# Improving a nanobody against a PqqD family protein

The target is a PqqD family protein: MVSDPATIYPIRSEHVTWKALDGESVLLHLETGVYFSLNETGTAAWELFDGATPLAAVGEAICARFNVSAEQVRQDLFELTQTLQEEGLVEIHEDPATPPGTDRS

The starting nanobody, numbered sequentially along its chain, is: EVQLVESGGGLVQPGRSLTLSCAASGFTFSDYMMGWYRQAPGKQRELVAAIRDELTDYADSVKGRFTISRDNAKNSIYLQMNSLRPEDTALYYCARWSSGPRSRPDVWGQGTQVTVSS

The predicted pose of the binder on its target:
Amino acid sequence: MVSDPATIYPIRSEHVTWKALDGESVLLHLETGVYFSLNETGTAAWELFDGATPLAAVGEAICARFNVSAEQVRQDLFELTQTLQEEGLVEIHEDPATPPGTDRS
Amino acid sequence: EVQLVESGGGLVQPGRSLTLSCAASGFTFSDYMMGWYRQAPGKQRELVAAIRDELTDYADSVKGRFTISRDNAKNSIYLQMNSLRPEDTALYYCARWSSGPRSRPDVWGQGTQVTVSS
């Protein structure tokens, strides 16, 4: 059971396309057809789901950018991440992904 | 009864164009996201194009060649397929998404066959 936001790293699925419109987004899973819309705070979070940023750090970034309480963000972000995972829109990893441009193999 | 009926499939040569149509009935058409899927022999069904209001999305393999459009007055969507290739050969399905900000295809047509061959 991985519910500690400091130890989980959400990453956007490679099977998902998205478009931003007026600070909001729409997500479409190209294999399942799931369509999901995000408001401004959800869009900001989605943009940070790079597999290298733990959920706790995503929450901190949202608090810094939007005038919302840390407790509300933590709760909403946990619910959003669970919903996105259930629909296959994100994957949840317990280790950070390798940052882009560091591959020397 | 909710129904989607595709038409316009056929046998065409590579490089040619074809327009698919999907006529919808039994629901308030303008309220729903609609789209096209295709399934080639031995492959999983894949999304080709989707349309909701002014927003369109396309699979990478068809971008620039295919255009989805919508006519709410005729309760129809269309797929204009240009520069057809043999790999576009598939059974093409019309789909309607369920309503809401979290939705997925919940109604399917029977499909129309497109075959691209020399």

Every structure and every shift in binding here comes from computation, not measurement.

## 1. Ser103Thr

Q: For binding to the target, is the Ser103Thr mutant an upgrade or a downgrade?

A: A predicted downgrade. Ser103, in the binder's CDR3 loop, makes a backbone-to-backbone hydrogen bond with Tyr35 in a target strand. With threonine, no reliable binding pose emerges, perhaps because the branched side chain crowds this pairing.

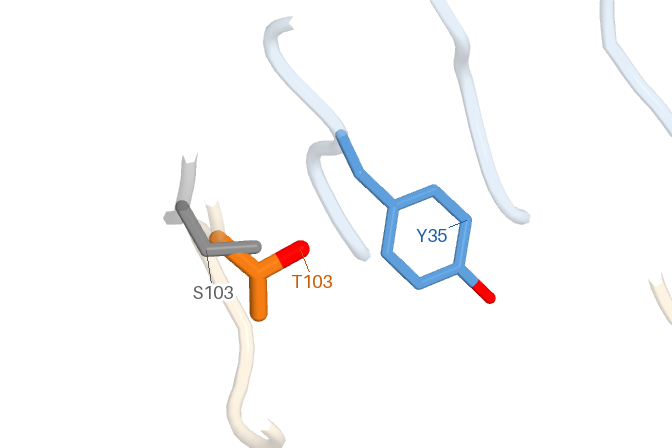
Ser103Thr beside target Tyr35, with the old side chain gray, the new one orange and the target blue. These views use one predicted model apiece and draw its polar contacts as dashes; the text counts only contacts that most of the models share.

## 2. Ser103Leu

Q: Should I expect Ser103Leu to boost binding?

A: No, expect a decline. Leucine also leaves the binder's placement uncertain. Both replacements are larger than serine, suggesting limited room beside target Tyr35. The starting design remains the incumbent.

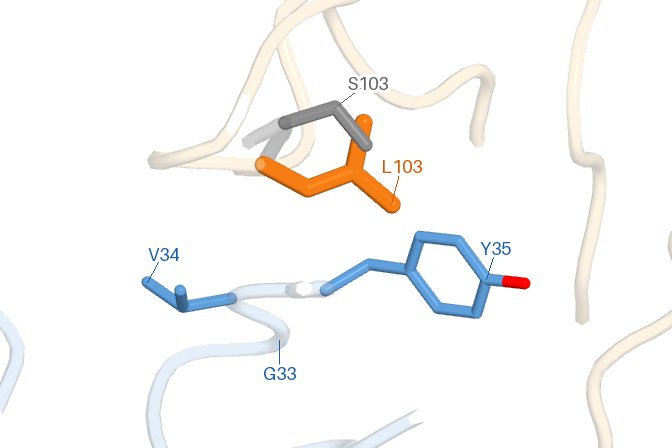
Ser103Leu laid onto the earlier pose, near target Gly33, Val34 and Tyr35.

## 3. Pro101Tyr

Q: Could you check whether Pro101Tyr is a better binder than the incumbent?

A: Yes, it is predicted to be better, and it becomes the incumbent. This CDR3 position keeps its backbone hydrogen bond with target Ser37 and now also rests against target Phe36. Contact between the two aromatic side chains plausibly supplies the gain.

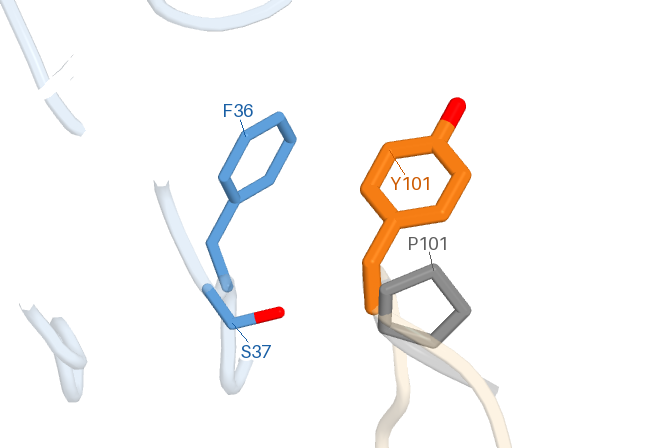
Pro101Tyr with target Phe36 and Ser37.

## 4. Thr56Trp + Ser103Met

Q: I'm deciding whether to order Thr56Trp + Ser103Met. Does it bind better or worse than the incumbent?

A: Far worse; predicted binding drops sharply. The incumbent's Thr56, in CDR2, and Ser103 hydrogen-bond through their backbones to target Lys19 and Tyr35, respectively. The mutant has no dependable pose. Bulk at 103 is a suspect, but tryptophan may contribute.

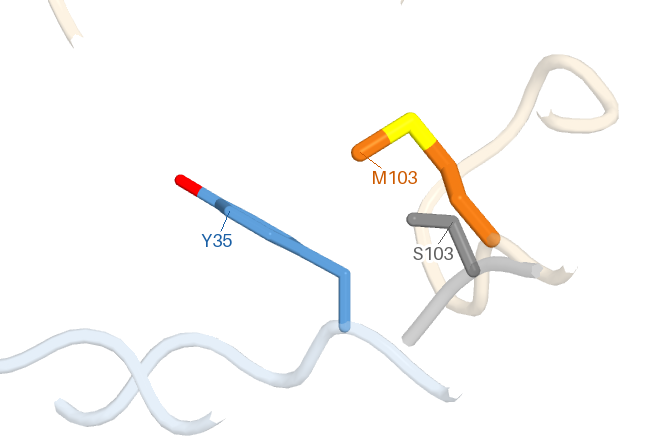
Ser103Met beside target Tyr35.

## 5. Met33Phe + Arg102Gly

Q: Is Met33Phe + Arg102Gly an upgrade or a downgrade?

A: A large predicted downgrade. Met33, in CDR1, lies against target Leu28 and Tyr35. Arg102, in CDR3, contacts target Phe36 and Thr83 and forms salt bridges with Glu86 and Glu87. Glycine may loosen the loop and phenylalanine may fit poorly, but the mutant's structure is too uncertain to tell.

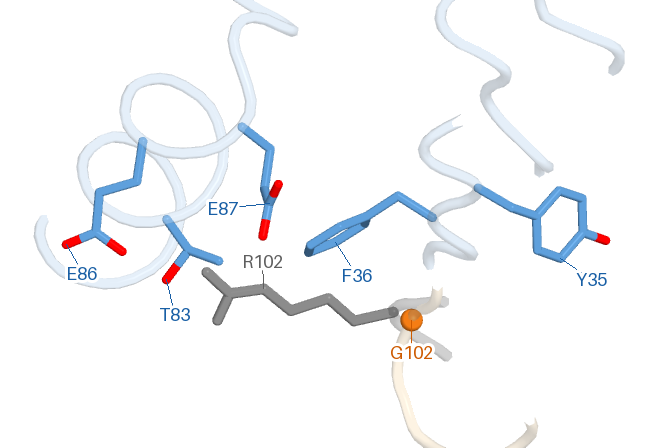
Arg102Gly overlaid on the earlier pose, near target Phe36, Thr83, Glu86 and Glu87.

## 6. Tyr101Val + Ser103Ala

Q: Should I expect Tyr101Val + Ser103Ala to strengthen binding?

A: No, expect a decline. Both backbone hydrogen bonds survive, valine still meets target Phe36, and alanine adds packing against target Tyr35. However, binder Arg102 loses target Thr83 and its salt bridge to Glu86. The loop may shift, though neither edit can be singled out.

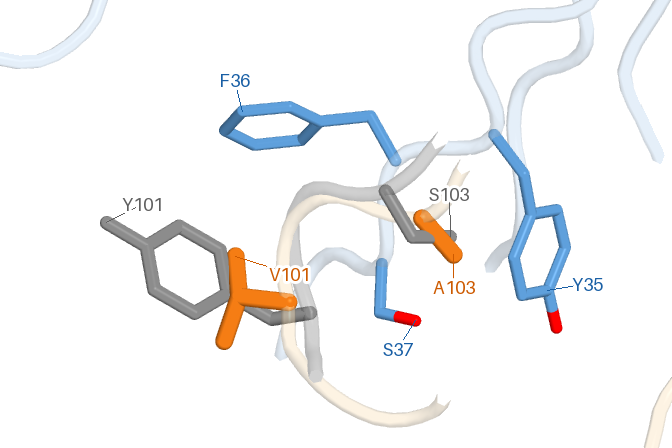
Tyr101Val + Ser103Ala along target Tyr35, Phe36 and Ser37.

## 7. Met33Leu + Arg102Pro

Q: I'd welcome a second opinion: is Met33Leu + Arg102Pro a better binder than the incumbent?

A: No, it is modelled as poorer. Leu33 keeps target Tyr35 but loses Leu28. Pro102 touches target Phe36 and Glu87 but cannot form salt bridges. Binder Tyr101 also loses its bond to target Ser37, and binder Pro105 leaves target Gly33, suggesting a distorted CDR3.

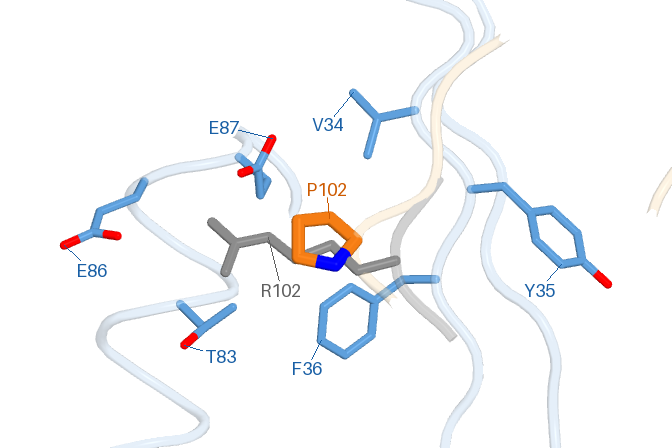
Arg102Pro with target Phe36, Thr83, Glu86 and Glu87.

## 8. Leu55Trp

Q: Before I order Leu55Trp, does it bind better or worse than the incumbent?

A: Neither; the prediction is about the same. Leu55, in CDR2, only grazes target Lys19, Leu21 and Val26, whereas tryptophan covers Lys19, Val26, Leu28 and Tyr35. Losses nearby may cancel that gain: binder Thr56 gives up its bond to target Lys19, and binder Asp57 its packing against Leu28. The edit is not kept.

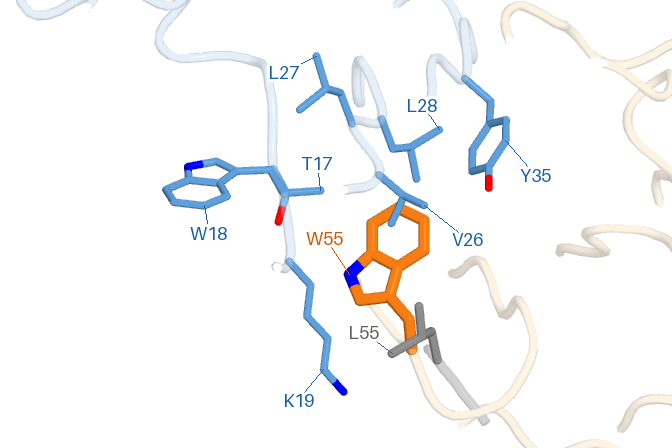
Leu55Trp among target Lys19, Val26, Leu28 and Tyr35.

## 9. Ser103Phe + Pro105Asn

Q: For binding, is Ser103Phe + Pro105Asn an upgrade or a downgrade?

A: A steep computed downgrade, with no trustworthy pose. Phenylalanine puts a ring where the binder's backbone pairs with target Tyr35, while asparagine replaces a rigid CDR3 proline resting on target Gly33. Crowding, added flexibility or both could be responsible.

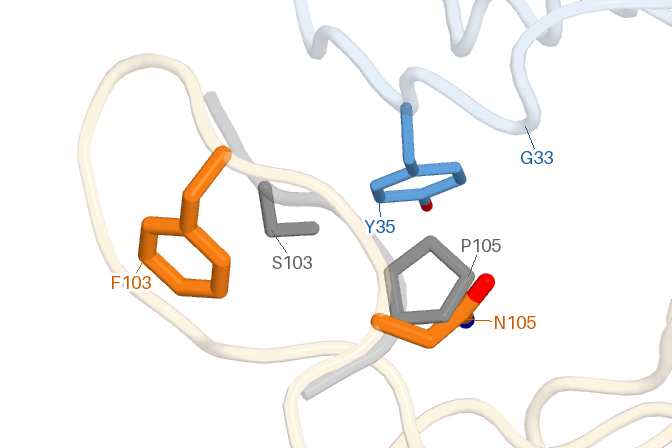
Ser103Phe + Pro105Asn superimposed on the earlier pose, beside target Gly33 and Tyr35.

## 10. Asp57Ser

Q: Is Asp57Ser likely to boost binding?

A: No, expect little change. Asp57, in CDR2, sits against target Thr17 and Leu28 and forms a salt bridge with Lys19. Serine merely brushes the first two. The bridge seems dispensable, perhaps because water competes for those charges. The incumbent stays.

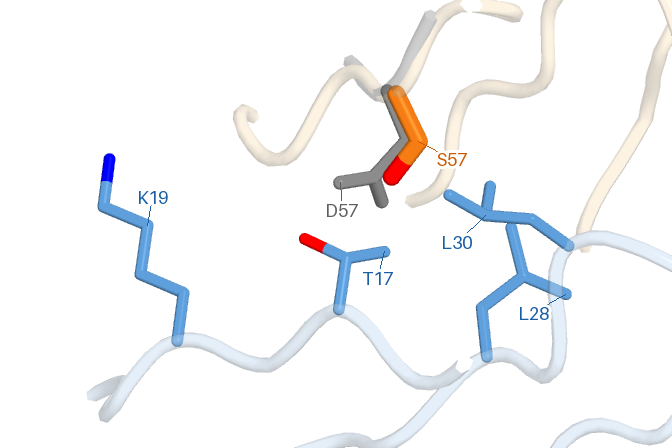
Asp57Ser with target Thr17, Lys19, Leu28 and Leu30.

## 11. Leu55Phe

Q: Could you help me judge whether Leu55Phe binds better than the incumbent?

A: They are predicted to be on par, so leucine stays. Phenylalanine replaces glancing contacts with packing against target Lys19, Val26 and Leu28. The contacts do not explain why this brings no gain.

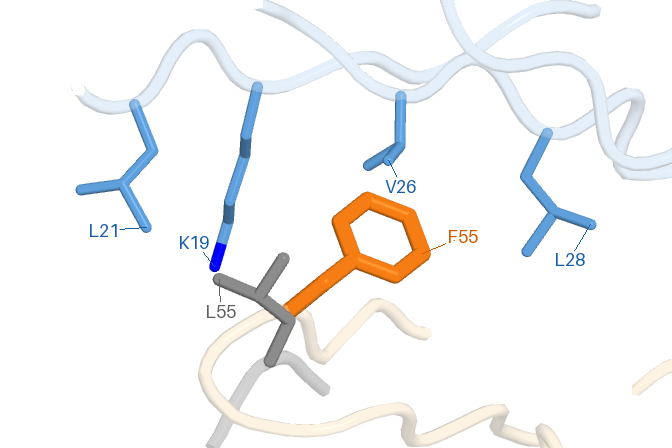
Leu55Phe with target Lys19, Leu21, Val26 and Leu28.

## 12. Trp97Met + Ser103Glu

Q: I'm considering ordering Trp97Met + Ser103Glu. Does it bind better or worse?

A: Much worse, by prediction, and no convincing complex emerges. Trp97, in CDR3, hydrogen-bonds to the backbone of target Gly33, and methionine's side chain lacks an equivalent donor. Glutamate brings length and charge beside target Tyr35. Either could disrupt the fit.

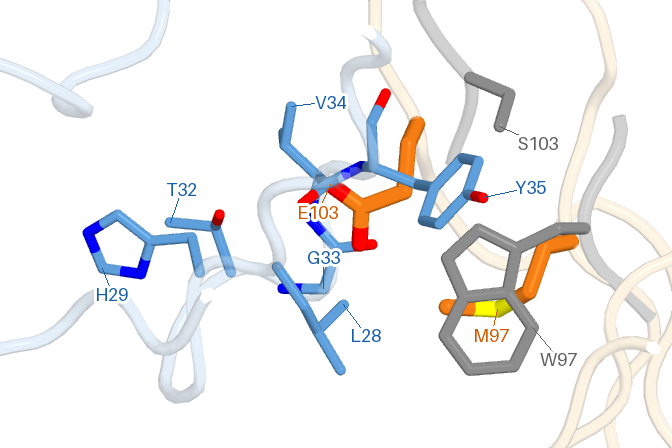
Trp97Met + Ser103Glu laid onto the earlier pose, near target Gly33, Val34 and Tyr35.

## 13. Met33Leu + Tyr101Pro

Q: Does Met33Leu + Tyr101Pro count as an upgrade or a downgrade?

A: A large predicted downgrade, with an uncertain pose. Restoring proline removes the ring that meets target Phe36. This mutant differs from the starting design only by Met33Leu, suggesting that methionine's fit against target Leu28 and Tyr35 matters too.

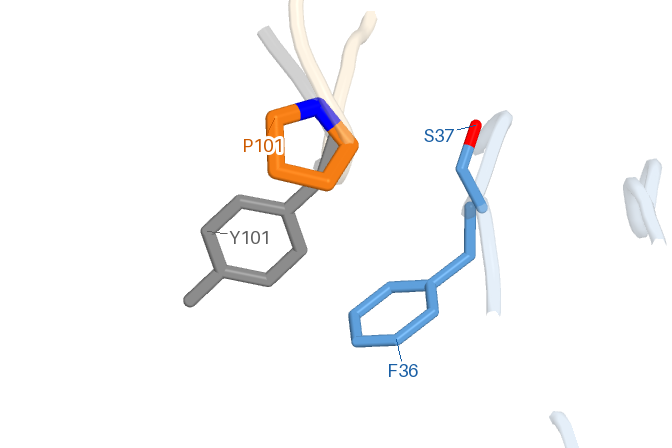
Tyr101Pro with target Phe36 and Ser37.

## 14. Arg52Ala + Leu55Phe

Q: Should I expect a boost from Arg52Ala + Leu55Phe?

A: No, expect about the same binding. Arg52, in CDR2, leans on and hydrogen-bonds to target Tyr35, whereas alanine makes no lasting contact. Phe55 meets target Lys19 and Val26, while binder Asp57 loses target Leu28. Since Leu55Phe alone is also neutral, Arg52 appears nonessential here. Neither edit is kept.

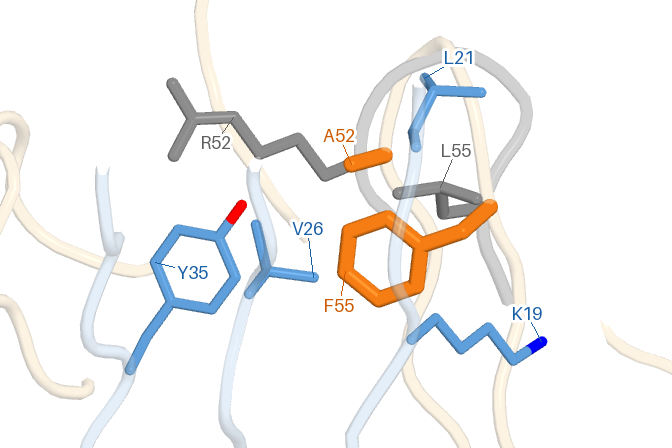
Arg52Ala + Leu55Phe with target Lys19, Leu21, Val26 and Tyr35.

## 15. Arg52Phe + Tyr101Leu

Q: My supervisor asks: is Arg52Phe + Tyr101Leu a better binder than the incumbent?

A: No, it is predicted to be far poorer and cannot be placed reliably. Phenylalanine cannot reproduce arginine's hydrogen bond to target Tyr35, and leucine removes the aromatic partner of target Phe36. Their separate effects are unknown.

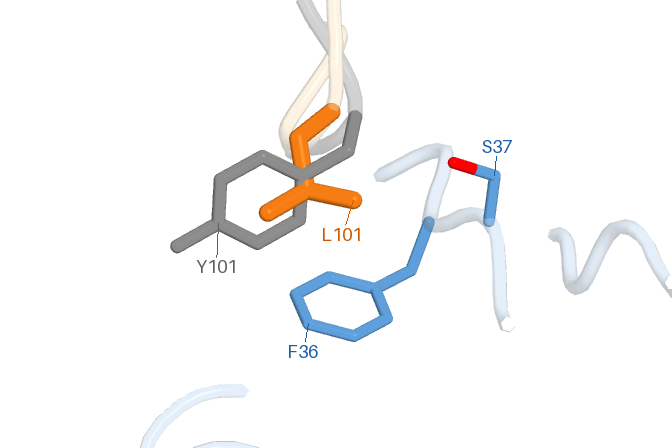
Tyr101Leu with target Phe36 and Ser37.

## 16. Leu55Trp + Asp57Ser

Q: If I order Leu55Trp + Asp57Ser, should it bind better or worse?

A: Far better; predicted binding improves greatly, making this the incumbent. Where leucine hardly reaches, Trp55 spreads across target Thr17, Trp18, Lys19, Val26, Leu27, Leu28 and Tyr35. Ser57 touches the target only lightly. The binder loses its salt bridge and Thr56 hydrogen bond to target Lys19, along with Pro105's contact with target Gly33.

Each edit alone is neutral, so the gain needs both. The smaller serine may let tryptophan settle more fully onto the target's strands.

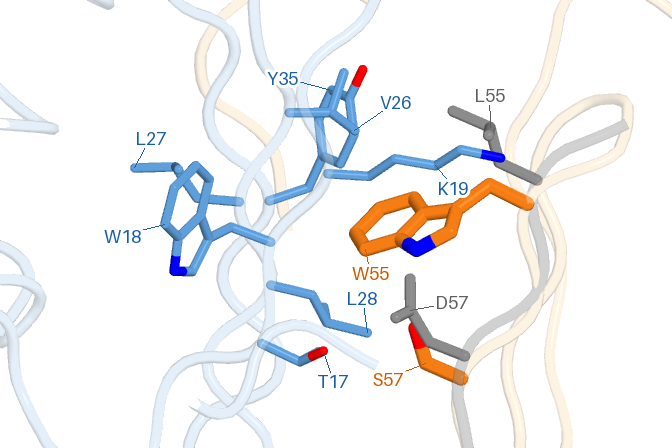
Leu55Trp + Asp57Ser with target Thr17 to Lys19, Val26 to Leu28, and Tyr35.

## 17. Trp97Tyr + Arg102Lys

Q: Is the Trp97Tyr + Arg102Lys mutant an upgrade or a downgrade?

A: A large modelled downgrade. Tyr97 keeps the bond to target Gly33 and gains Leu28 and Tyr35. Lys102 keeps target Phe36 and the Glu87 salt bridge but loses Thr83 and Glu86, while binder Trp55 loses target Leu27. These modest shifts do not readily explain so large a drop.

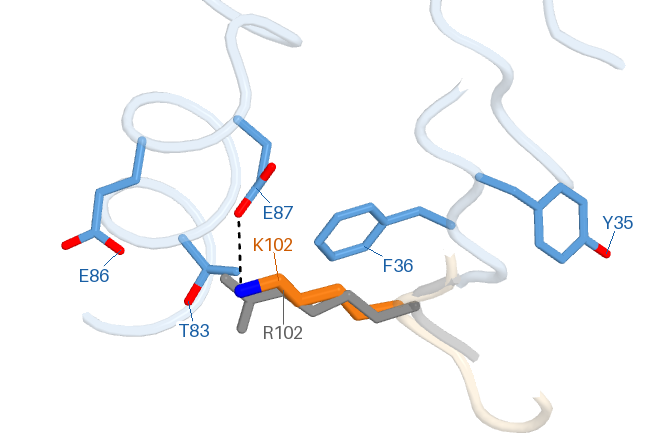
Arg102Lys with target Phe36, Thr83, Glu86 and Glu87.

## 18. Arg102Leu + Ser103Ala

Q: Should I expect Arg102Leu + Ser103Ala to boost binding?

A: Yes, a boost is predicted, and both edits are kept. Leu102 gives up the salt bridges and target Thr83 but still lies against Phe36 and Glu87. Ala103 preserves the backbone bond to target Tyr35 and adds packing there. Nonpolar contact may outweigh the lost charge, though neither edit is tested alone.

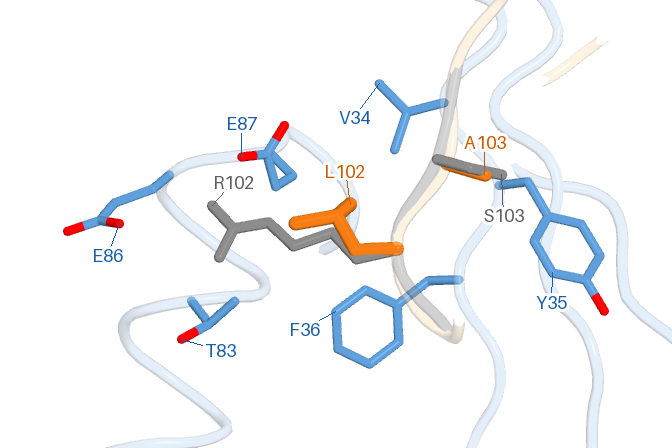
Arg102Leu + Ser103Ala with target Tyr35, Phe36, Glu86 and Glu87.

## What the target wants

The best design carries Leu55Trp + Asp57Ser + Pro101Tyr + Arg102Leu + Ser103Ala and is predicted to bind far better than the start, with a confidently modelled interface: EVQLVESGGGLVQPGRSLTLSCAASGFTFSDYMMGWYRQAPGKQRELVAAIRDEWTSYADSVKGRFTISRDNAKNSIYLQMNSLRPEDTALYYCARWSSGYLARPDVWGQGTQVTVSS

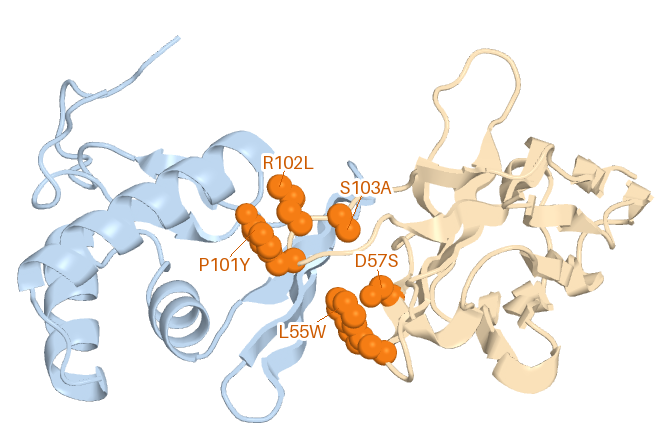
The final complex, with the target pale blue, the binder pale orange and the changed side chains as orange spheres.

The predictions favor a CDR3 whose backbone pairs with target Tyr35 and Ser37, with tyrosine at 101 against target Phe36 and a small residue at 103. Position 102 need not be charged, since leucine serves alongside Ala103, while binder Arg104 retains a salt bridge to target Glu87.

In CDR2, they favor tryptophan at 55 across the target's strands, paired with a small serine at 57. They also favor keeping binder Met33 against target Leu28 and Tyr35, and Trp97 bonded to target Gly33, although those two are only edited in combinations.

The choices to avoid are anything larger than serine at 103 and, less certainly, glycine, proline or lysine at 102 or a nonaromatic residue at 101.